Biochemist: How does a small protein grip a surface where an exposed aromatic ring lies among lysines, acidic side chains and polar loops? That is the problem at this site on N-acetyl-alpha-D-glucosaminyl L-malate synthase BshA, from Bacteroidales.

The target sequence is: MRKYVDNICIGLEHFIDKVGYQSSVYNKNGETIKYLINDVSGKSEVFINKYNADAYILPNNAILRLFSYVFILMNYRSKYVELYCTGRLTVFYALFAKIFFRKLVVILRGTEFDGKVQSLSLNLYTLKMANVIIVKEYNLLKSIQKYSLEYKTSFLHNAVPQSNSSLEYTEREIDILFLNTPRASRNVLFLIDVFAQILKEKPYLNIVIAGFSVLDRSDNHIEEDYQYEVLHKIEKIGLKNKIKTLGFVSNSHSLLSISKIFIFPADIIFCNYTLLEAMSYGCVPIISNGEGAELIIDDEVDGRINNLDINDFVYSILDCLNCDIWNHYSINAKFKIKTGFSIETWYQNISKIKNKIV

The starting minibinder, 76 residues long, is: MKLSVKELKKITLDLADETIKEVEKSKNPKDKKYLEELRENKKKVEKLPETEENKKAIQSLGYPIVHIGDVFRRNQ

Predicted starting complex, target first:
Amino acid sequence: MRKYVDNICIGLEHFIDKVGYQSSVYNKNGETIKYLINDVSGKSEVFINKYNADAYILPNNAILRLFSYVFILMNYRSKYVELYCTGRLTVFYALFAKIFFRKLVVILRGTEFDGKVQSLSLNLYTLKMANVIIVKEYNLLKSIQKYSLEYKTSFLHNAVPQSNSSLEYTEREIDILFLNTPRASRNVLFLIDVFAQILKEKPYLNIVIAGFSVLDRSDNHIEEDYQYEVLHKIEKIGLKNKIKTLGFVSNSHSLLSISKIFIFPADIIFCNYTLLEAMSYGCVPIISNGEGAELIIDDEVDGRINNLDINDFVYSILDCLNCDIWNHYSINAKFKIKTGFSIETWYQNISKIKNKIV
Amino acid sequence: MKLSVKELKKITLDLADETIKEVEKSKNPKDKKYLEELRENKKKVEKLPETEENKKAIQSLGYPIVHIGDVFRRNQ
């Protein structure tokens, strides 16, 4: 008799840290999942053992990887194949899931339509084979509509691990934190103008901007010219010694746990992972009225939503640098994450999506 | 997509139960006051109908549950 699992999951090469976290919530809810992992980092076994995840490590050779996948499909019955779009084999993983009569859940990475990472035609063929497509960003929905795939597409938010961080207002050494790669769509040049004005009124604020990949020694930096323009502006207006600039931060805990305000004046707000993390650590979010802002923040309840206007941001910052006001927003932000963006809520939502597949 | 009021109520009650279980393990007599407040807030949430007009009331009762959990963990 062939073995059975509810789900076979493949394509998590870029999401290895999620295997154990996801497996624990599946197991807690009595749903089984087997992970097929291409271990490009060599670290998968540590995460598998930590969470006792049901995983099979795929061979490095592409032909052997595909054969291993097919042999798993032959030896295991499953209702679903969860497919992350991460590589050239993705279309074949989708094809064989359909050949073996599995319901195909395709989870988008975000680059499927730009034509730079993978072939657009192969990605479209994969999406046409899907029983359901899951997107994590609103900007992908316009691309989905362009190719008439919206009828099988569902939106699913990111989940964050629960934080038990309890540092009080006075223990938080960073007053204002921006923690994201500086891109034009994140309006970091505007943010420098906000900081210039706030520092005239409160010159001793500890302000940190982290995520400048150009400060690391690697090549292939996203929007390199923009990042240098931001750094140049900070120096040109005399704020180099007032604003701490950091490169890539692999451990966001080190900054988020000691920060009062998380500031994010971006054009696209919804599903920013770092914003959700900041709220889970009790940072007060001060964000722009960008796309999807209202899906995360209830304005004047668990954070502040502002127009891209210097005076609006300065007012929100000064108001939230009051211990009682900050405490109120900090607690409410934690509650928002614990209820709306937990891994348990993520599981309930993906289960609803999968249950609609006929 | 945002949580329904029914879902919010259920998750809030689950959060209360998890926090109560954590505080119940304490042998510090001062923690009895936290436990009483947690149980009282849970009772109040249980009594609220699952209607849109009660969404803010459920949230308001949930905020102290998070606060008490944080205070308890700091004192350990």
């Amino acid at each position: 008799m062939r073995k059975y699992v509810d789900n076979i999951c493949i394509g998590l090469e870029h999401f290895i840290d999620k295997v154990g976290y996801q497996s624990s919530v599946y197991n807690k809810n009595g749903e089984t999942i087997k992970y097929l992992i291409n271990d490009v980092s060599g670290k998968s076994e540590v995460f598998i053992n930590k969470y006792n995840a049901d995983a099979y490590i795929l061979p490095n050779n592409a032909i052997l990887r595909l054969f291993s996948y097919v042999f798993i499909l032959m030896n295991y019955r499953s209702k679903y194949v969860e497919l992350y779009c991460t590589g050239r084999l993705t279309v074949f993983y989708a094809l064989f899931a359909k050949i073996f009569f599995r319901k195909l859940v395709v989870i988008l990475r975000g680059t499927e339509f730009d034509g730079k990472v993978q072939s657009l035609s192969l990605n479209l063929y994969t999406l046409k084979m899907a029983n359901v497509i899951i997107v994590k960003e609103y900007n992908l929905l316009k691309s989905i509509q362009k190719y008439s795939l919206e009828y099988k597409t569902s939106f699913l938010h990111n989940a964050v691990p629960q934080s038990n961080s309890s540092l009080e207002y006075t223990e938080r050494e960073i007053d204002i934190l921006f923690l994201n790669t500086p891109r034009a769509s994140r309006n970091v040049l505007f943010l420098i103008d906000v900081f210039a004005q706030i520092l005239k009124e409160k010159p001793y604020l500890n302000i940190v901007i982290a995520g400048f990949s150009v400060l690391d020694r690697s090549d292939n930096h996203i929007e390199e010219d923009y990042q240098y323009e931001v750094l140049h502006k900070i120096e040109k207006i005399g704020l180099k010694n007032k604003i701490k600039t950091l490169g890539f931060v692999s451990n966001s805990h080190s900054l988020l746990s000691i920060s009062k305000i998380f500031i994010f004046p971006a054009d696209i707000i919804f599903c920013n992972y770092t914003l959700l993390e900041a709220m889970s650590y009790g940072c007060v979010p001060i964000i722009s009225n960008g796309e999807g802002a209202e899906l995360i923040i209830d304005d004047e309840v668990d954070g502040r939503i502002n127009n891209l206007d210097i005076n609006d941001f300065v007012y929100s910052i000064l108001d939230c640098l009051n211990c009682d006001i900050w405490n109120h927003y900090s607690i409410n932000a934690k509650f928002k994450i614990k209820t709306g963006f937990s891994i348990e809520t993520w599981y309930q939502n993906i289960s609803k999506i999968k249950n609609k597949i006929v | 997509m945002k949580l329904s009021v029914k879902e919010l109520k259920k998750i809030t009650l689950d959060l209360a139960d998890e926090t109560i279980k954590e505080v119940e393990k304490s042998k510090n007599p001062k923690d009895k006051k936290y436990l009483e407040e947690l149980r009282e807030n849970k009772k109040k949430v249980e009594k609220l109908p699952e209607t849109e007009e009660n969404k803010k009331a459920i949230q308001s009762l949930g905020y102290p549950i998070v606060h008490i959990g944080d205070v308890f963990r700091r004192n350990q």

Structural biologist: Every structure and outcome here is a computed prediction, with nothing measured at the bench. In the starting model, binder helices 1 and 3 lie against the target helix bearing Ile331, Lys334, Phe335, Lys338 and Thr339. This design is our first running best.

Biochemist: Would swapping binder Leu3 to Gln make it bind better or worse?

Structural biologist: Far better, by prediction. Leu3, in the binder's opening loop, rests against target Thr339 and Gly340. Gln3 instead hydrogen-bonds to the Thr339 backbone, so its amide may satisfy a polar group that leucine cannot. This mutant becomes the running best.

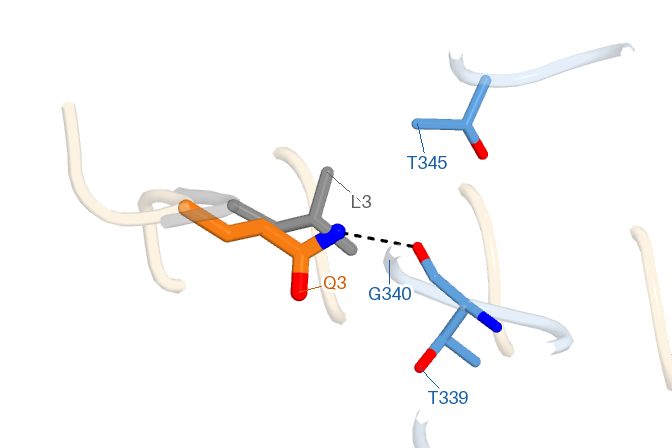
Binder Leu3 to Gln beside target Thr339, Gly340 and Thr345, with the old side chain gray, the new one orange and target residues blue. These views use one predicted model apiece and draw its polar contacts as dashes; only those that persist from model to model count as bonds in the text.

Biochemist: How does binder Asp70 to Tyr look for binding?

Structural biologist: Poor; predicted binding deteriorates sharply. Asp70, on helix 3, touches target Ser166 and forms a salt bridge with target Lys334. With tyrosine, the binder cannot be placed reliably. Lost charge or added bulk could be responsible, and Asp70 stays.

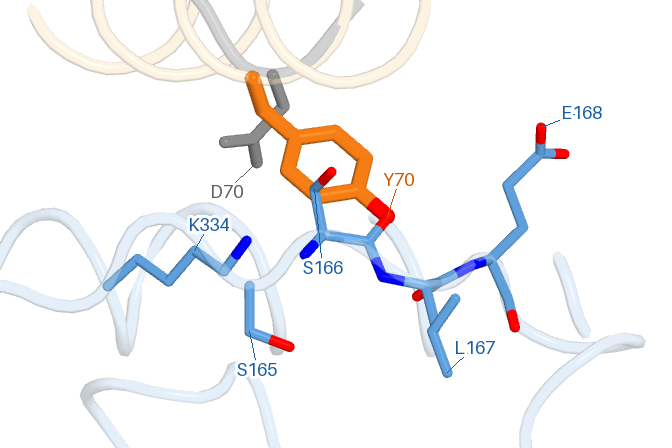
Binder Asp70 to Tyr, overlaid on the earlier pose near target Ser166, Glu168 and Lys334.

Biochemist: Does binder Gly62 to Ile weaken or strengthen the association?

Structural biologist: It weakens it greatly in the prediction. Gly62, on helix 3, only grazes target Phe335, and the mutant has no trustworthy docked arrangement. Glycine probably leaves room for the target's ring that a branched side chain would fill. The swap is dropped.

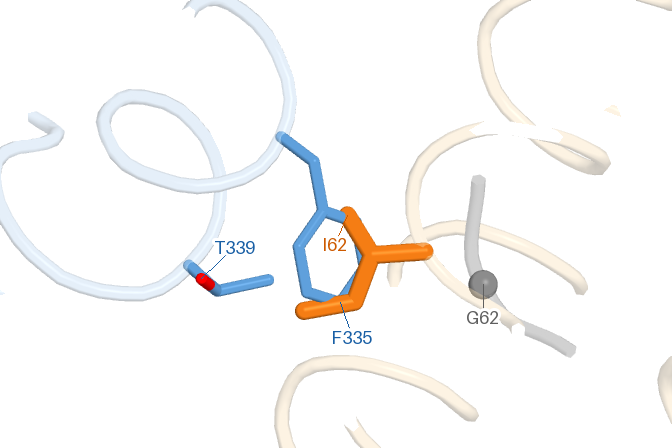
Binder Gly62 to Ile, overlaid on the earlier pose near target Phe335 and Thr339.

Biochemist: Does binder Asp70 to Thr enhance binding?

Structural biologist: No, it is expected to reduce binding severely, and the binder's placement is again uncertain. Threonine is close to aspartate in size but cannot form the salt bridge with target Lys334. Since small and large neutral replacements both fail, the missing charge is the likelier common cause. Asp70 is retained.

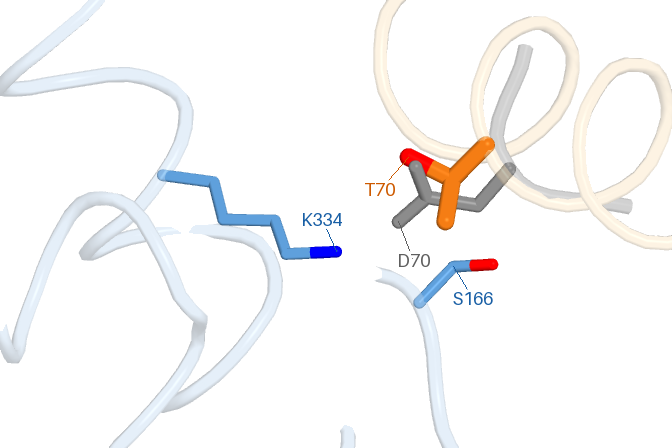
Binder Asp70 to Thr, overlaid on the earlier pose near target Ser166 and Lys334.

Biochemist: Which direction does binding move with binder Val66 to Met?

Structural biologist: Downward, in the model. From helix 3, both side chains contact target Ile331, Lys334, Phe335 and Lys338. Elsewhere, binder Glu18 gains a salt bridge with target Lys338, while binder Leu15 loses that lysine and binder Arg73 leaves target Asn164. The longer methionine may disturb the surrounding fit, so valine stays.

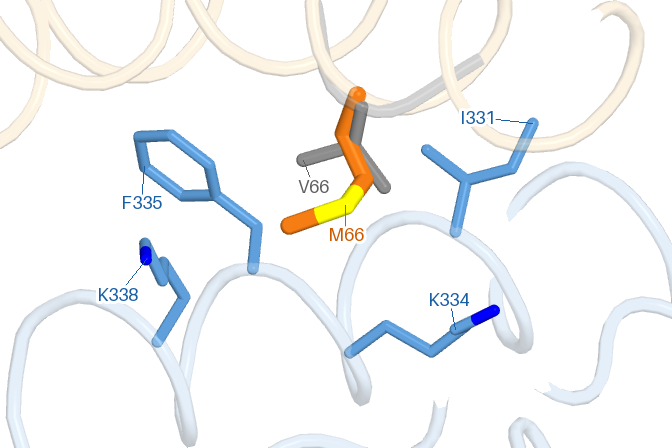
Binder Val66 to Met among target Ile331, Lys334, Phe335 and Lys338.

Biochemist: Would a binder with both Gln59 to Glu and Pro64 to Asn bind better or worse than the running best?

Structural biologist: Better, as computed. Both positions are on helix 3. Residue 59 lies against target Phe335 before and after, and residue 64 makes no consistent target contact in either form. Binder Arg74 also loses its salt bridge with target Glu168, so the contacts do not explain the gain. Removing a proline might help the helix, but neither swap can be credited alone. Both carry forward.

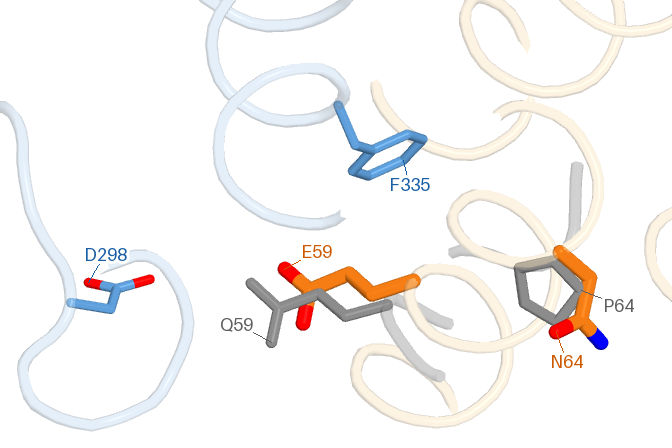
Binder Gln59 to Glu and Pro64 to Asn, with target Asp298 and Phe335.

Biochemist: How does binder Ile11 to Asn look?

Structural biologist: Promising: modelled binding improves. Ile11, on helix 1, leans on target Thr339. Asparagine keeps that contact and adds a hydrogen bond to its backbone, while binder Thr12 settles against target Phe335. These gains plausibly outweigh two new like-charge approaches, binder Glu59 to target Asp298 and binder Arg73 to target Lys338. Asn11 joins the running best.

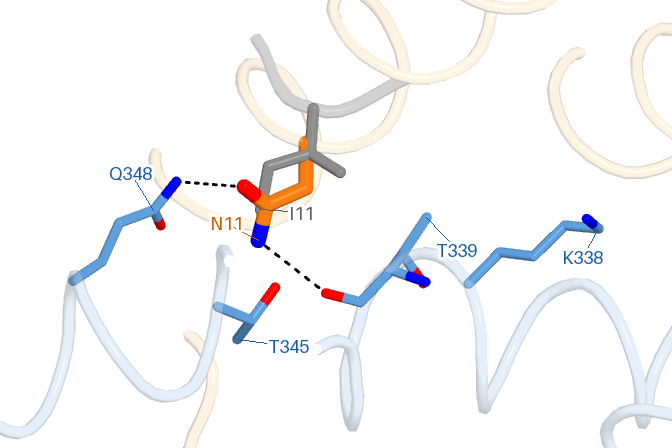
Binder Ile11 to Asn near target Lys338, Thr339, Thr345 and Gln348.

Biochemist: Does binder Gly62 to Phe strengthen or weaken the association?

Structural biologist: It is predicted to weaken it drastically. Where glycine just brushes target Phe335, a second ring yields no dependable complex. Together with the isoleucine result, this suggests that there is too little room for a bulky side chain, even one that could stack. Gly62 remains.

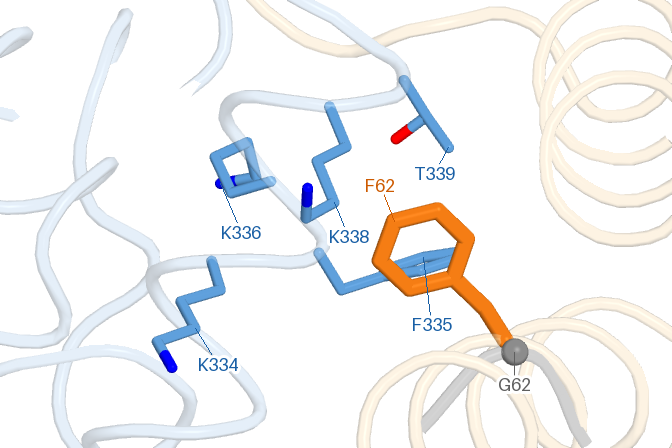
Binder Gly62 to Phe, overlaid on the earlier pose near target Phe335, Lys338 and Thr339.

Biochemist: Does the reverse swap, binder Gln3 to Leu, enhance binding?

Structural biologist: No, predicted binding is essentially unaltered. Leucine gives up the hydrogen bond and again rests on target Thr339 and Gly340. Meanwhile, binder Lys2 gains a hydrogen bond to the backbone of target Glu294 and a salt bridge with target Asp298. Those may compensate, or binder Asn11 may now make Gln3 less important. A swap's value evidently can depend on the rest of the sequence. The running best keeps Gln3.

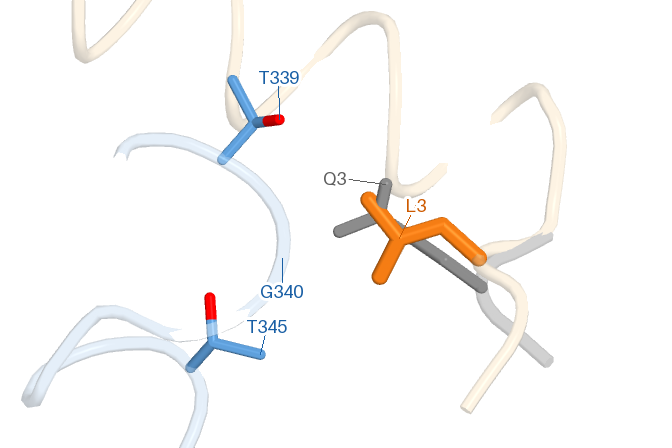
Binder Gln3 to Leu beside target Thr339, Gly340 and Thr345.

Biochemist: Which way does binding move with binder Val66 to Tyr?

Structural biologist: Steeply downward, by prediction. Tyrosine hydrogen-bonds to target Gln162 and touches target Lys334, Phe335 and Lys338, but loses valine's contact with Ile331. Binder Glu59, Asp70 and Arg73 also lose their packing against target Phe335, Ser166 and Asn164, respectively. New salt bridges, from binder Glu18 and Arg74 to target Lys338 and Glu168, do not rescue it. As with methionine, extra bulk seems to unsettle the neighbours, and Val66 stays.

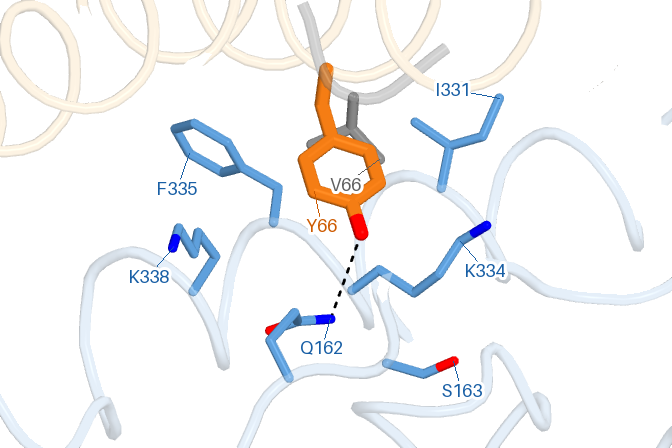
Binder Val66 to Tyr with target Gln162, Ile331, Lys334, Phe335 and Lys338.

Biochemist: Would binder Leu8 to Phe together with Asn11 to Met give better or worse binding?

Structural biologist: Far worse in the model, and the binder sits differently. In the running best, Leu8 on helix 1 contacts target Phe335, and Asn11 bonds to the target's Thr339 backbone. In the mutant, Phe8 meets target Ser121, Leu122 and Tyr125, while Met11 meets target Arg88, Phe92 and Leu122. Crowding or the lost hydrogen bond could disfavor the original site, but this mutant cannot separate them. Neither swap is kept.

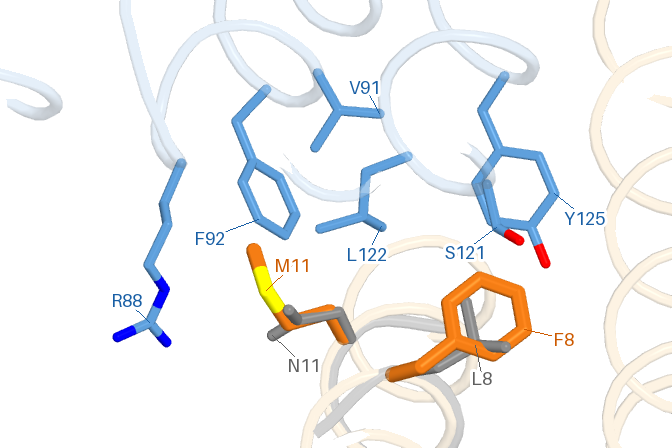
Binder Leu8 to Phe and Asn11 to Met, with the old binder overlaid on the mutant's pose near target Arg88, Phe92, Leu122 and Tyr125.

Biochemist: How does binder Lys10 to His look for binding?

Structural biologist: Unremarkable, with computed binding about the same. Either side chain on helix 1 only skims target Gln348, so there is probably little to gain or lose. Lys10 stays.

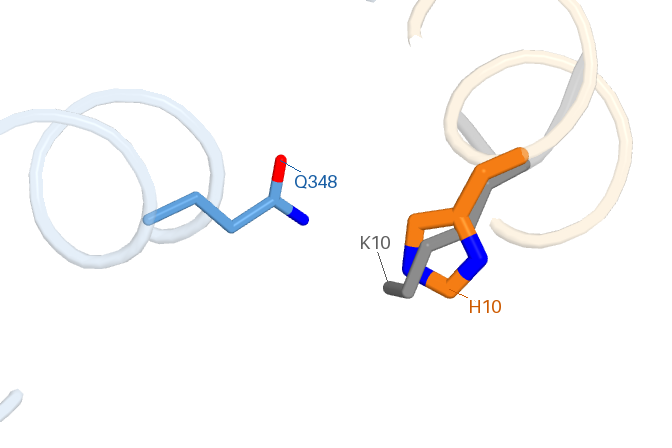
Binder Lys10 to His near target Gln348.

Biochemist: Do binder Lys2 to Tyr and Tyr63 to Lys together weaken or strengthen the association?

Structural biologist: They are expected to weaken it. In the opening loop, Lys2 hardly reaches target Tyr138, whereas Tyr2 lies against target Leu295, and binder Met1 picks up target His157. On helix 3, Lys63 keeps tyrosine's contacts with target Asn332 and Phe335 and adds Ile331. Binder Thr12 loses target Phe335, although binder Glu59 is no longer close to target Asp298. A flexible lysine may cover Phe335 less well than a ring does, but either swap could be at fault. Both are dropped.

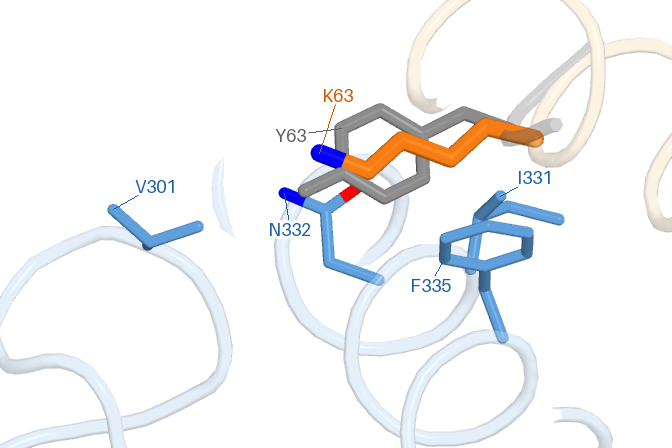
Binder Tyr63 to Lys near target Val301, Ile331, Asn332 and Phe335.

Biochemist: Does binder Leu8 to His enhance binding?

Structural biologist: No, it cuts predicted binding heavily. Leucine sits against target Phe335, while the histidine mutant finds no convincing placement. A rigid, polar ring is probably a poor substitute for aliphatic packing. The double mutant containing Phe8 fits a preference for leucine too, without proving it. Leu8 stays.

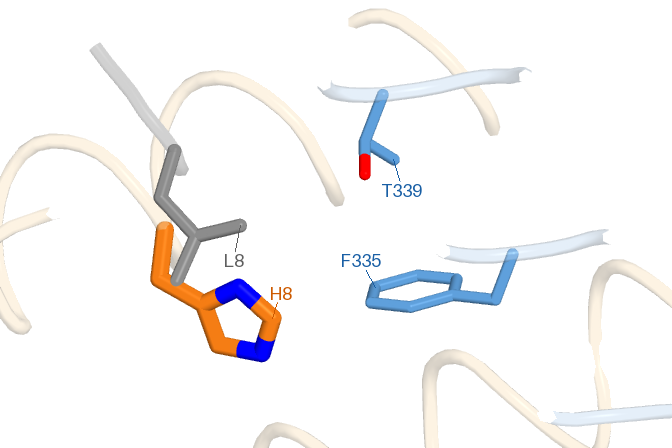
Binder Leu8 to His near target Phe335 and Thr339.

Biochemist: Which design is best overall?

Structural biologist: The one carrying Leu3 to Gln, Ile11 to Asn, Gln59 to Glu and Pro64 to Asn. It is predicted to bind far better than the start, with a confidently modelled interface.

Its sequence is: MKQSVKELKKNTLDLADETIKEVEKSKNPKDKKYLEELRENKKKVEKLPETEENKKAIESLGYNIVHIGDVFRRNQ

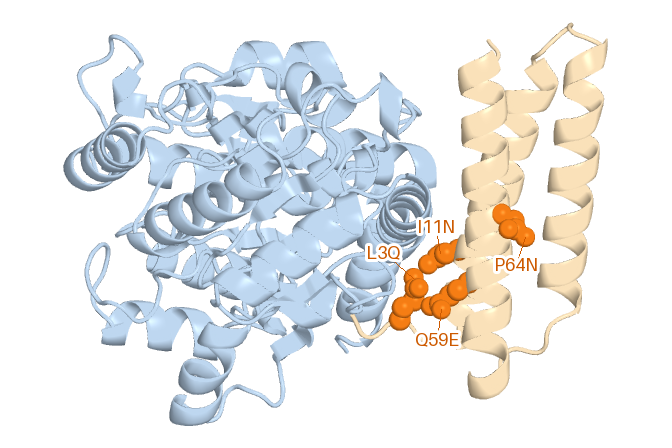
The whole final complex, with the target pale blue, the binder pale orange and side chains that differ from the start as orange spheres.

Biochemist: So what does this target want from a binder?

Structural biologist: The predictions favor a close fit around target Phe335, with aliphatic leucine at binder position 8, compact valine at 66 and glycine leaving room at 62. Binder Thr12, Leu15 and Tyr63 add to that surface, though none is tested alone, and Glu59 and Asn64 are supported only as a pair.

Around this patch, they favor matched polar groups: a carboxylate at binder position 70 for target Lys334, and an amide at 11 for the backbone of target Thr339. An amide at 3 reaches that backbone too, but appears dispensable once the later swaps are present. The changes to avoid are bulk at 62 or 66, a neutral residue at 70 and histidine, or perhaps any ring, at 8. New hydrogen bonds and salt bridges are not expected to help if they cost the binder its existing fit.